Engineer: This site mixes greasy helical surface with charged and amide side chains, so a binder has to cover hydrocarbon without stranding polar groups. The target is a phage tail assembly protein from Campylobacter ureolyticus, and the binder is a nanobody.

Target sequence: MLKKIELEKIEHIFSDGQRVVLNAPTLAQVRKANNKNDDFDKLTSILVDMSNGAMDEVFINALPISEVTKLNQVVAKFITFDEKN

Starting nanobody: QVKLEESGGGSVQAGGSLRLSCAASGHIYSILAMGWFRQVPGKEREGVARIYTVDSDTWYADSVRDRFTISQDNAKNTVYLQMNSLKLEDTAIYYCTLLDVPRFSPFARRRVWGQGTQVTVSS

A model of the two together, with the target as the first chain:
């Protein structure tokens, strides 16, 4: 029986000093996000799941765009695996 | 559409130093990372160093660790590679590269390559 692989995680700090833990996304979470219709819904879905609900849709939709842009880069970094490329 | 312009290459004696620069221009969405690869003719291109824009997280190949330093100027979309204590084996064509990501679509990305700059280390 294969063991569940432990997820990498980071602590993200917003410009106001608030903190949230983000876990590396699972394949299921990526698939769920990709089933959404637009890019904002995709990003919202993956952020809710990566934070285990510490960020919900209401919180994310109220964020300044500058904060959303930073979170987008954090997500993109997690899904980039090949350091040599 | 997106262009990378490398500079700072050339010839240097072993033990010497060079500083490479790479400036990105054109239609850029949002730079996720910039970095350097190198290639010796007849061999596969290999990664040298990479830096993420969001947190300045760096990576170095074992062969250059502690000798090379990557840095960035995000206001100029420019990355630098300080190359110290150069060895004969560092002779290669150095290619700048970047990962460009749409601002609100973390699953889409494109990689852009520079034309390369020659670094030659002699005894």
């Amino acid at each position: 029986m294969l063991k569940k692989i432990e997820l990498e995680k980071i602590e993200h700090i917003f410009s106001d000093g608030q903190r949230v833990v983000l876990n590396a996304p699972t394949l299921a979470q990526v698939r769920k996000a990709n089933n959404k219709n637009d890019d904002f819904d995709k990003l919202t879905s993956i952020l809710v799941d990566m934070s285990n609900g510490a960020m919900d849709e209401v919180f994310i939709n109220a964020l300044p765009i500058s904060e959303v842009t930073k979170l987008n880069q954090v997500v993109a970094k997690f899904i980039t695996f090949d350091e040599k490329n | 559409q997106v262009k990378l312009e490398e500079s700072g290459g050339g010839s240097v004696q072993a033990g010497g130093s060079l500083r490479l620069s790479c400036a990105a221009s054109g239609h850029i969405y949002s730079i996720l990372a910039m970095g350097w690869f190198r290639q010796v003719p007849g061999k596969e291109r290999e990664g040298v160093a990479r830096i993420y824009t969001v947190d300045s997280d760096t990576w170095y190949a074992d062969s250059v660790r502690d000798r090379f330093t990557i840095s960035q100027d995000n206001a100029k979309n420019t990355v630098y590679l300080q190359m110290n204590s150069l060895k004969l084996e560092d002779t290669a064509i150095y290619y700048c590269t970047l990962l460009d990501v749409p601002r609100f679509s973390p699953f889409a990305r494109r990689r852009v390559w520079g034309q390369g700059t020659q670094v030659t280390v002699s005894s």

What holds them together?

Analyst: Every structure and binding outcome here is computed, not measured. Numbering is sequential along each chain, without an antibody scheme. The binder's CDR3 lays Phe104, Pro106 and Phe107 against the target's helices and hydrogen-bonds to its Asn72. CDR1 meets target Gln73, while CDR2 forms salt bridges with target Lys77 and Glu83.

Engineer: Take the binder's Ile28 to Thr and Arg110 to Leu.

Analyst: Predicted affinity is essentially unchanged. Neither position, in CDR1 and CDR3 respectively, touches the target steadily before or after, so the start remains the best design so far.

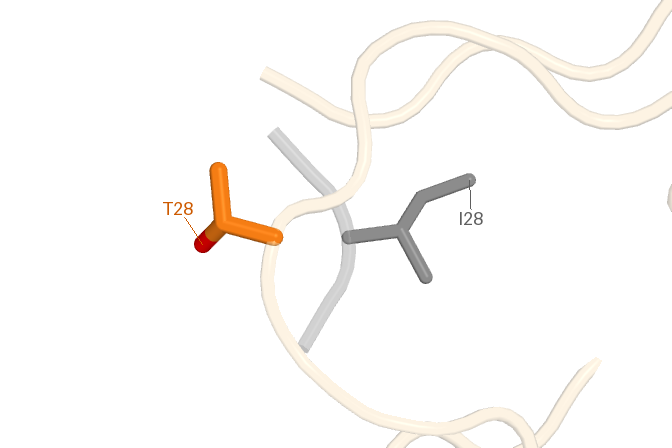
Ile28 to Thr, with the old side chain gray and the new one orange; target residues, blue in these close-ups, are too distant to appear here. Here and below, any dashes link polar atoms that lie close in one sampled model; a bond that most other predictions lack is treated as absent in the text.

Engineer: What about Arg50 to Tyr with Val54 to Asp, both in CDR2?

Analyst: Predicted affinity is lower. Arg50 pairs with target Glu83, and Val54 rests on target Gln73. Tyrosine cannot keep that charge pair, and aspartate puts charge into a packing contact. The variant has no reliable pose, so these explanations are inferences.

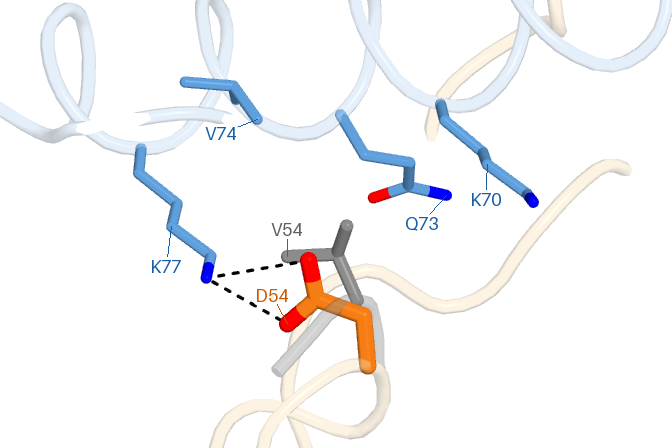
Val54 to Asp, with target Lys70, Gln73, Val74 and Lys77.

Engineer: And Arg50 to His, Asp55 to Ser and Phe104 to Leu?

Analyst: The modelled interface deteriorates sharply, and the binder's placement becomes uncertain. The swaps put at risk the salt bridges to target Glu83 and Lys77, along with the ring covering target Phe40, Ile65 and Val68. Their costs cannot be separated.

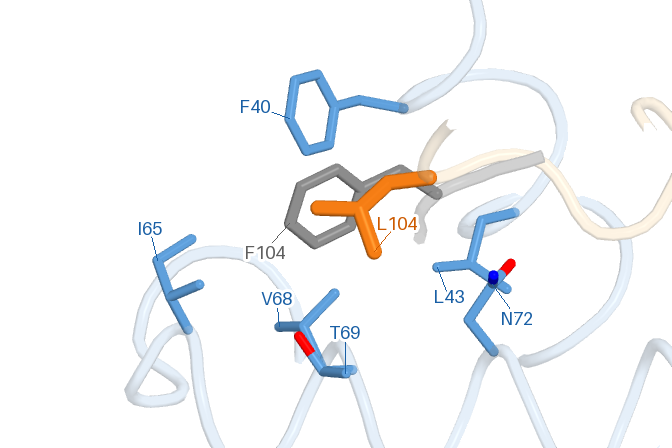
Phe104 to Leu, with target Phe40, Leu43, Ile65 and Val68.

Engineer: How do Leu32 to Asp, Tyr52 to Ser and Ser105 to Tyr fare?

Analyst: They are computed to be strongly unfavorable, with no dependable pose. Leu32 and Tyr52 both lean on target Lys77, whose long hydrocarbon stem may need their nonpolar bulk. Tyrosine could also crowd the spot where Ser105 hydrogen-bonds to target Asp39.

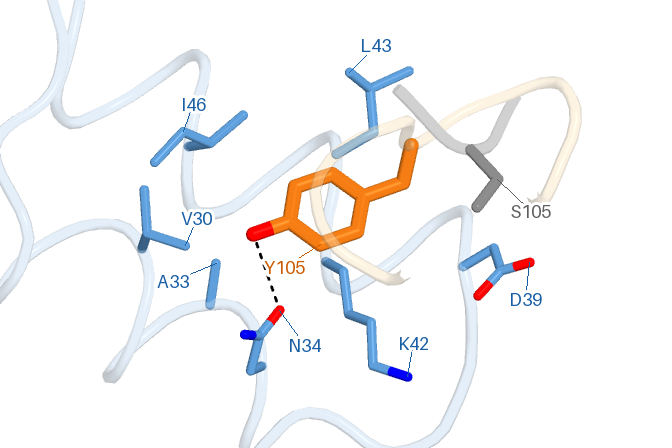
Ser105 to Tyr, with target Asn34, Asp39, Lys42 and Leu43.

Engineer: Suppose we swap Val54 to Ser and Arg111 to Leu.

Analyst: Predicted affinity is lower, and the pose is unresolved. Serine offers less surface to target Gln73. Leucine's side chain cannot supply the hydrogen bond that Arg111, in CDR3, makes to the backbone of target Asn85.

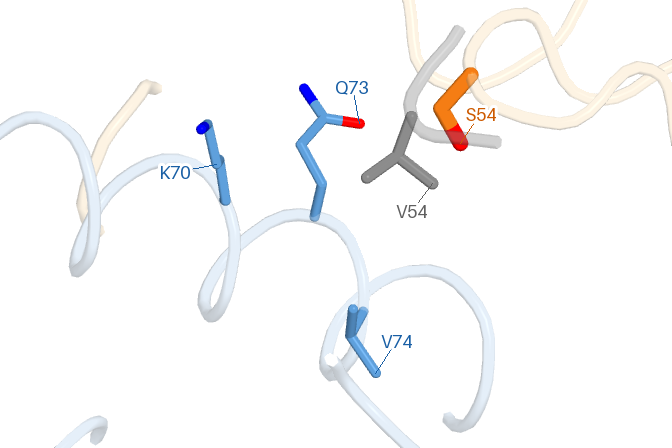
Val54 to Ser, with target Lys70, Gln73 and Val74.

Engineer: What happens with Asp55 to Ile and Arg111 to Tyr?

Analyst: The modelled interface deteriorates, again without a trustworthy pose. Isoleucine has no charge for target Lys77, and tyrosine may not reproduce arginine's reach to target Asn85. The start remains the best design so far.

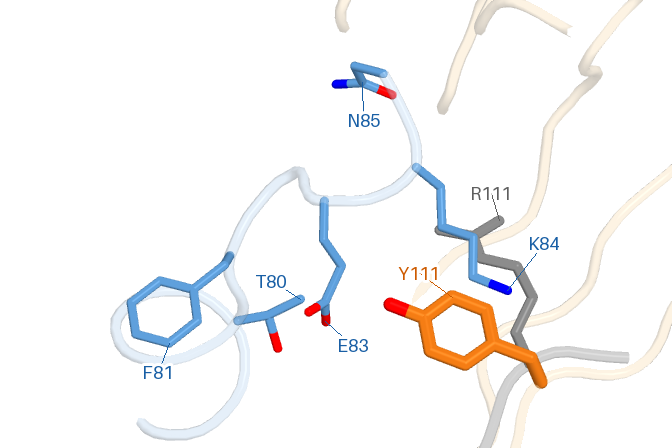
Arg111 to Tyr, with target Thr80, Glu83, Lys84 and Asn85.

Engineer: Consider Trp59 to Ile, Arg103 to Pro and Ser105 to Asn.

Analyst: Predicted affinity is higher, making this the best design so far. Asn105 keeps serine's hydrogen bonds to target Asp39 and Asn72. Ile59, in CDR2, loses tryptophan's contact with target Glu83, and Pro103 only grazes target Asn72. Contacts don't explain the gain, though proline may stiffen CDR3 in a useful shape.

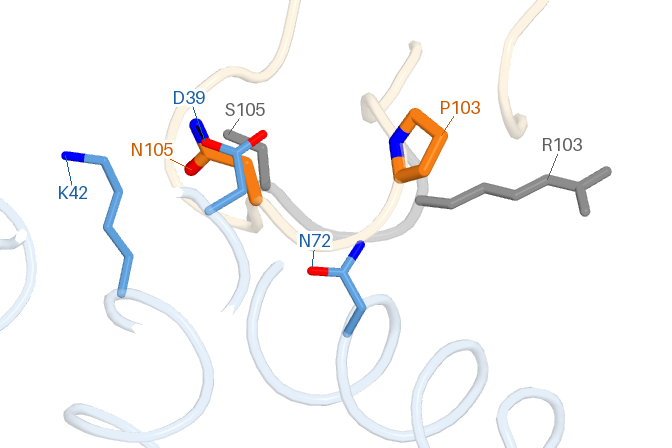
Ser105 to Asn and Arg103 to Pro, with target Asp39, Lys42 and Asn72.

Engineer: From there, what about Arg50 to Lys, Pro103 to Ala and Phe104 to Ala?

Analyst: That combination is computed to be unfavorable. Lys50 forms a salt bridge with target Glu83, and Ala103's backbone bonds to target Asn72. But Ala104 reaches only target Asp39 and Phe40, leaving Ile65 and Val68 behind, while the binder's Phe107 loses target Asn34. The lost hydrophobic cover plausibly outweighs the polar gains.

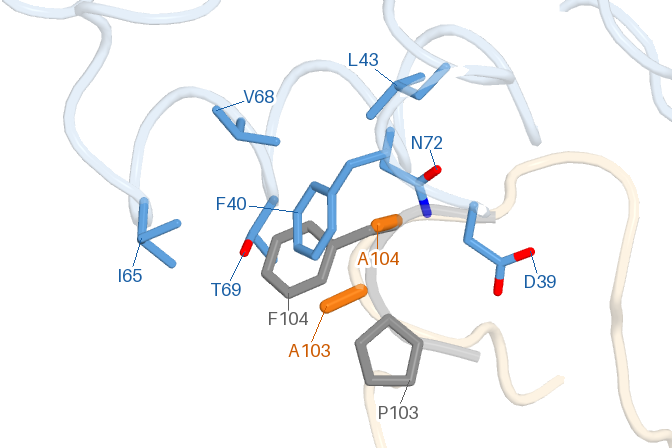
Phe104 to Ala and Pro103 to Ala, with target Phe40, Ile65, Val68 and Asn72.

Engineer: And Pro103 to Arg with Asn105 to Ser, restoring the original residues?

Analyst: Predicted affinity is lower. Arg103 makes a backbone bond to target Asn72, but Ser105 lacks asparagine's hydrogen bond to target Asp39, and the binder's Asp55 packs less against target Lys77. Since Ile59 stays, the Pro103 and Asn105 pair appears to help, though neither is isolated.

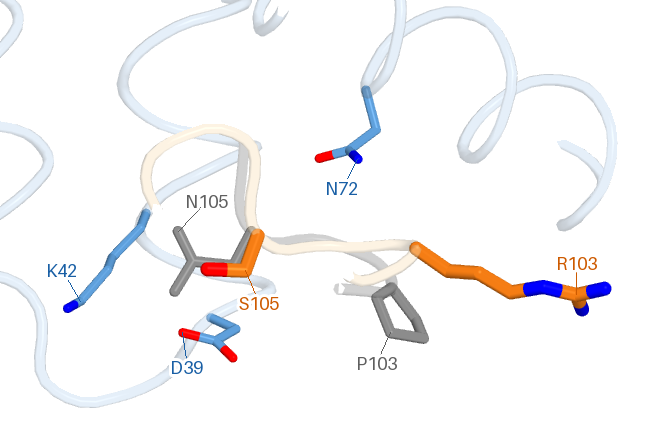
Asn105 to Ser and Pro103 to Arg, with target Asp39, Lys42 and Asn72.

Engineer: Where do Tyr52 to Leu, Asp55 to Ser and Pro102 to Glu lead?

Analyst: To much lower predicted affinity and an uncertain pose. Target Lys77 is deprived of both an aromatic neighbor and a charge partner. Pro102 meets target Asn72 through its backbone, so glutamate's effect there is harder to infer.

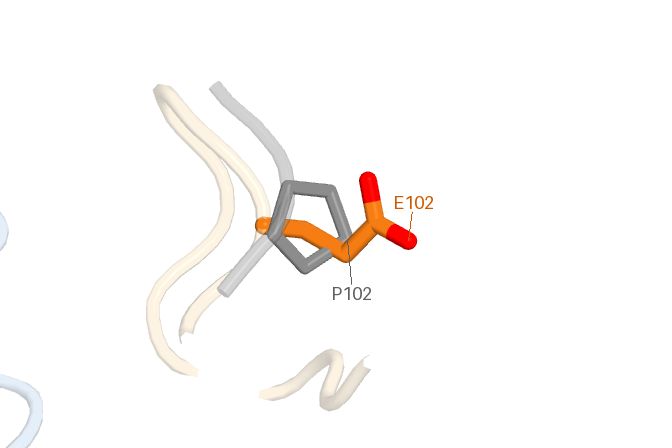
Pro102 to Glu, with no target residue near enough to be drawn.

Engineer: What of Leu32 to Pro and Tyr52 to Asn?

Analyst: The modelled interface deteriorates severely, with no convincing placement. Both replacements are smaller, probably thinning the packing around target Ala76 and Lys77. Proline may also distort CDR1.

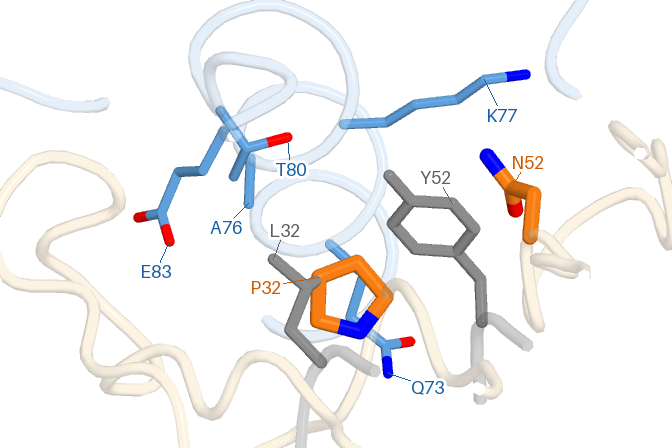
Leu32 to Pro and Tyr52 to Asn, with target Gln73, Ala76, Lys77 and Thr80.

Engineer: Take Asn105 to Arg with Pro106 to Leu.

Analyst: Predicted affinity is far lower, and no pose is credible. Pro106 nestles among target Leu43, Asn72, Val75 and Ala76, where leucine may fit poorly. Arginine could in principle pair with target Asp39, but it is much longer than asparagine, and target Lys42 is nearby.

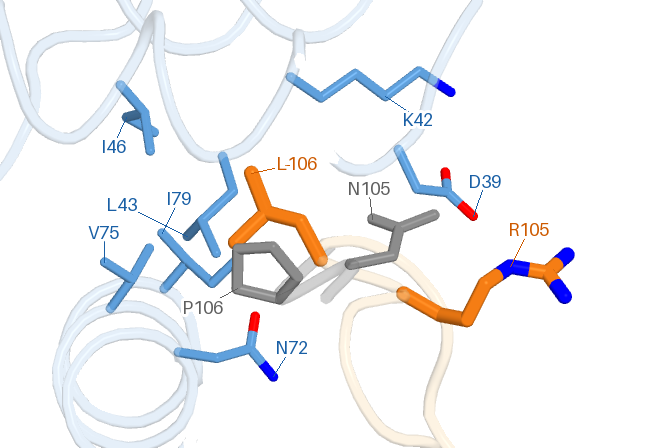
Pro106 to Leu and Asn105 to Arg, with target Asp39, Lys42, Leu43 and Val75.

Engineer: How about Pro106 to Val and Arg109 to Phe?

Analyst: These are computed to be highly unfavorable. Val106 gains target Ile79 but loses Leu43, and the binder's Asn105 drops its backbone bond to target Asn72, suggesting that proline sets the loop's shape. Phe109 merely rests on target Thr80, without arginine's hydrogen bonds to Ala76, Ile79 and Thr80. The design with Ile59, Pro103 and Asn105 stays ahead.

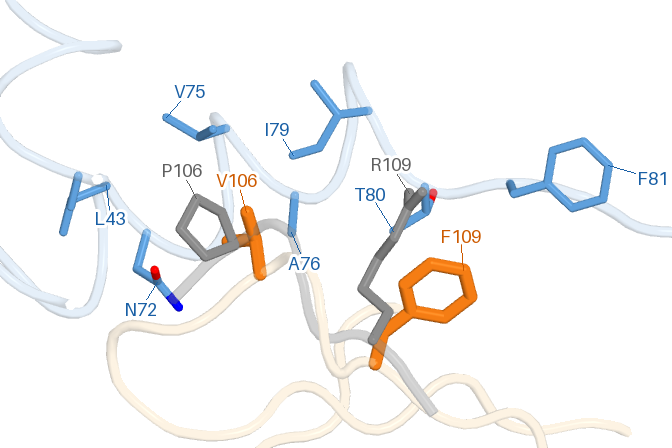
Pro106 to Val and Arg109 to Phe, with target Leu43, Val75, Ile79 and Thr80.

Engineer: What do Val54 to Gln, Pro102 to Ser and Phe107 to Trp do?

Analyst: The modelled interface improves, and this becomes the best design so far. Gln54 keeps the packing on target Gln73 and adds a hydrogen bond to the backbone of target Lys70, perhaps using reach that aspartate and serine lack. Ser102 preserves the backbone bond to target Asn72. Trp107 retains only target Val30 and Ile79 from phenylalanine's broader patch, while the binder's Pro106 gains Ile79. No swap can claim the gain alone.

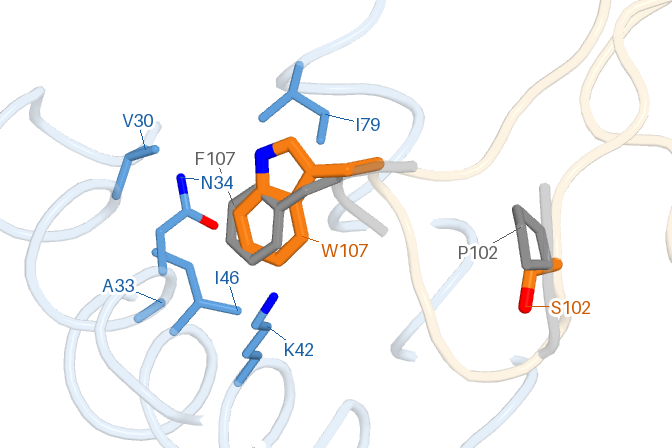
Phe107 to Trp and Pro102 to Ser, with target Val30, Ala33, Ile46 and Ile79.

Engineer: On that background, Tyr52 to Ser, Val101 to Leu and Arg109 to Tyr?

Analyst: Predicted affinity is much lower, with the pose in doubt. The ring beside target Lys77 is removed again. Val101 only brushes target Asn72 and Ala76, and tyrosine may be awkward where Arg109 bonds to target Ile79 and Thr80.

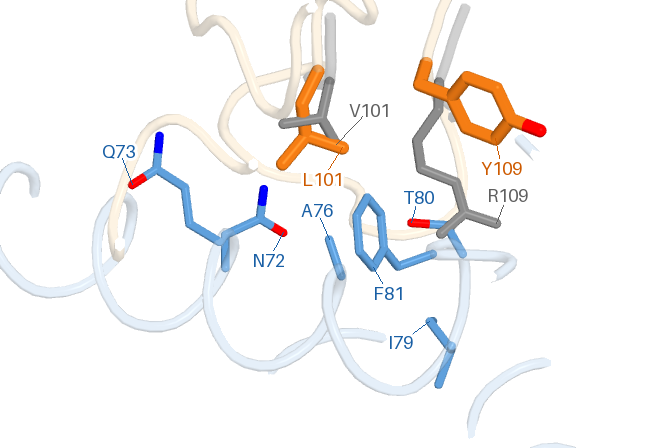
Arg109 to Tyr and Val101 to Leu, with target Asn72, Ala76, Ile79 and Thr80.

Engineer: And Leu99 to Ile with Arg109 to Thr, both in CDR3?

Analyst: The pair is computed to be favorable and is carried forward. Thr109 gives up arginine's hydrogen bonds and only skims target Thr80, so those bonds appear dispensable. Ile99 lightly touches target Thr80 and now Asp82, and the binder's Arg50 gains packing on Asp82. The loop may settle better, but the contacts explain little.

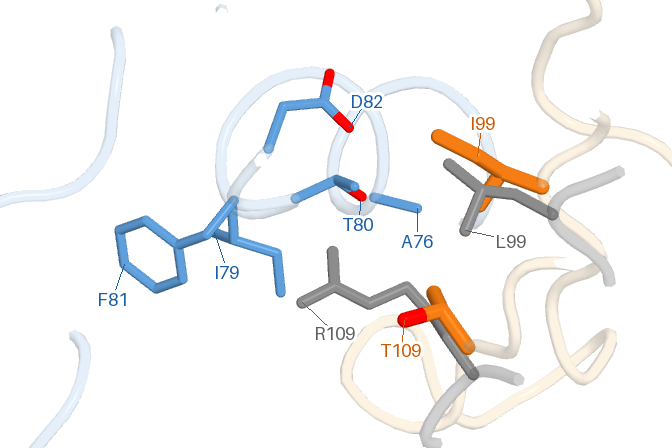
Arg109 to Thr and Leu99 to Ile, with target Ile79, Thr80 and Asp82.

Engineer: What about Leu32 to Pro, Pro103 to Arg and Thr109 to Asn?

Analyst: The modelled interface deteriorates markedly. Leu32 spans target Gln73, Ala76, Lys77 and Thr80, whereas proline only grazes the first two. The binder's Ile31 loses its backbone bond to target Gln73, and Arg50 its salt bridge to target Asp82. Arg103 gives up proline's packing on target Thr69. Asn109's closer contact with target Thr80 does not make up the difference.

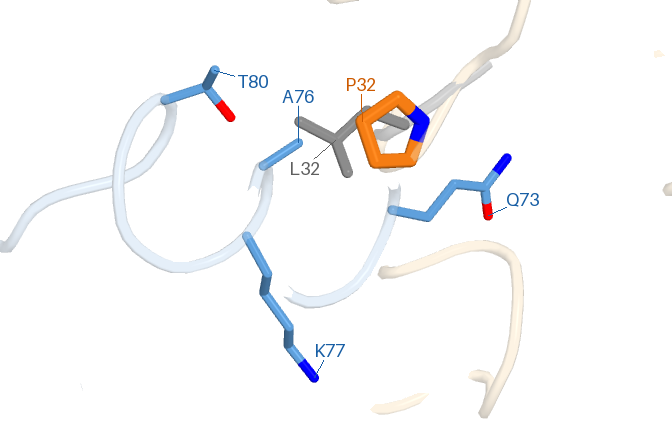
Leu32 to Pro, with target Gln73, Ala76, Lys77 and Thr80.

Engineer: Suppose Leu32 to Ile, Asp55 to Tyr and Ile99 to His.

Analyst: Predicted affinity is far lower. Ile32 keeps only target Ala76 and Lys77, and the binder's Ser30 and Ile31 lose their hydrogen bonds to target Gln73, although Gln54 gains one. Tyr55 trades the salt bridge with target Lys77 for a hydrogen bond to target His12. His99 stays peripheral. Leucine's shape may matter as much as its greasiness.

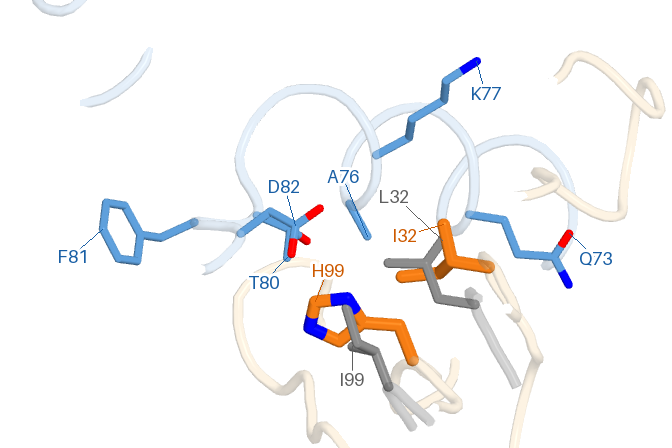
Leu32 to Ile and Ile99 to His, with target Gln73, Lys77, Thr80 and Asp82.

Engineer: How do Tyr29 to Leu and Ala33 to Ser fare?

Analyst: Predicted affinity is higher, so both are kept. Neither CDR1 position contacts the target steadily, before or after. The binder's Gln54 gains packing on target Gln73, so any effect is probably indirect.

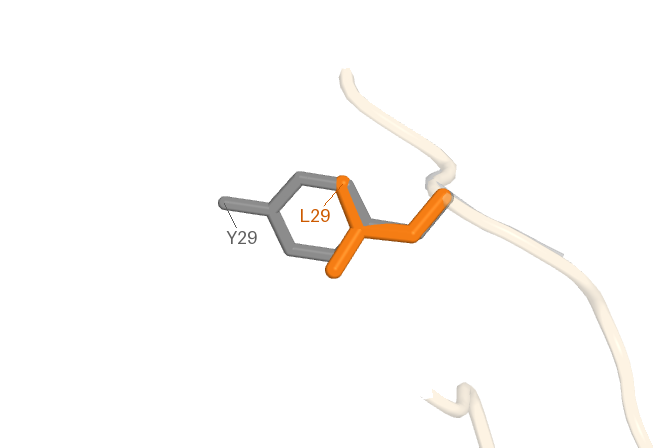
Tyr29 to Leu, with no target residue close enough to be drawn.

Engineer: Which design is best overall?

Analyst: That last variant, with a confidently modelled interface and much higher predicted affinity than the start.

Final nanobody: QVKLEESGGGSVQAGGSLRLSCAASGHILSILSMGWFRQVPGKEREGVARIYTQDSDTIYADSVRDRFTISQDNAKNTVYLQMNSLKLEDTAIYYCTLIDVSPFNPWATRRVWGQGTQVTVSS

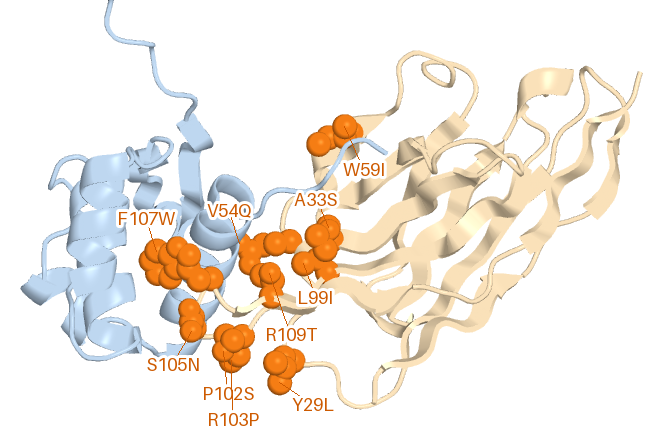
The final complex, with the target pale blue, the binder pale orange and side chains that differ from the start as orange spheres.

Engineer: So what does this target want from a binder?

Analyst: The predictions favor a hydrophobic CDR3, with aromatic Phe104 over target Phe40, Ile65 and Val68, compact Pro106 against target Leu43 and Val75, and Trp107 on target Ile79. The backbone of Ser102, Pro103 and Asn105 bonds to target Asn72, with Asn105's modest polar side chain beside target Asp39.

They also favor surrounding target Lys77 with the binder's Leu32 and Tyr52 for packing, and Asp55 and Asp57 for negative charge. The binder's Ser30 and Ile31 hydrogen-bond to target Gln73, Gln54 reaches target Lys70, and positively charged Arg50 pairs with target Asp82.

They disfavor replacing Leu32, Tyr52, Asp55, Phe104 or Pro106, and putting large side chains at binder position 105 or aromatic ones at 109. Because the swaps come in groups, these preferences belong more firmly to the combinations than to any single residue.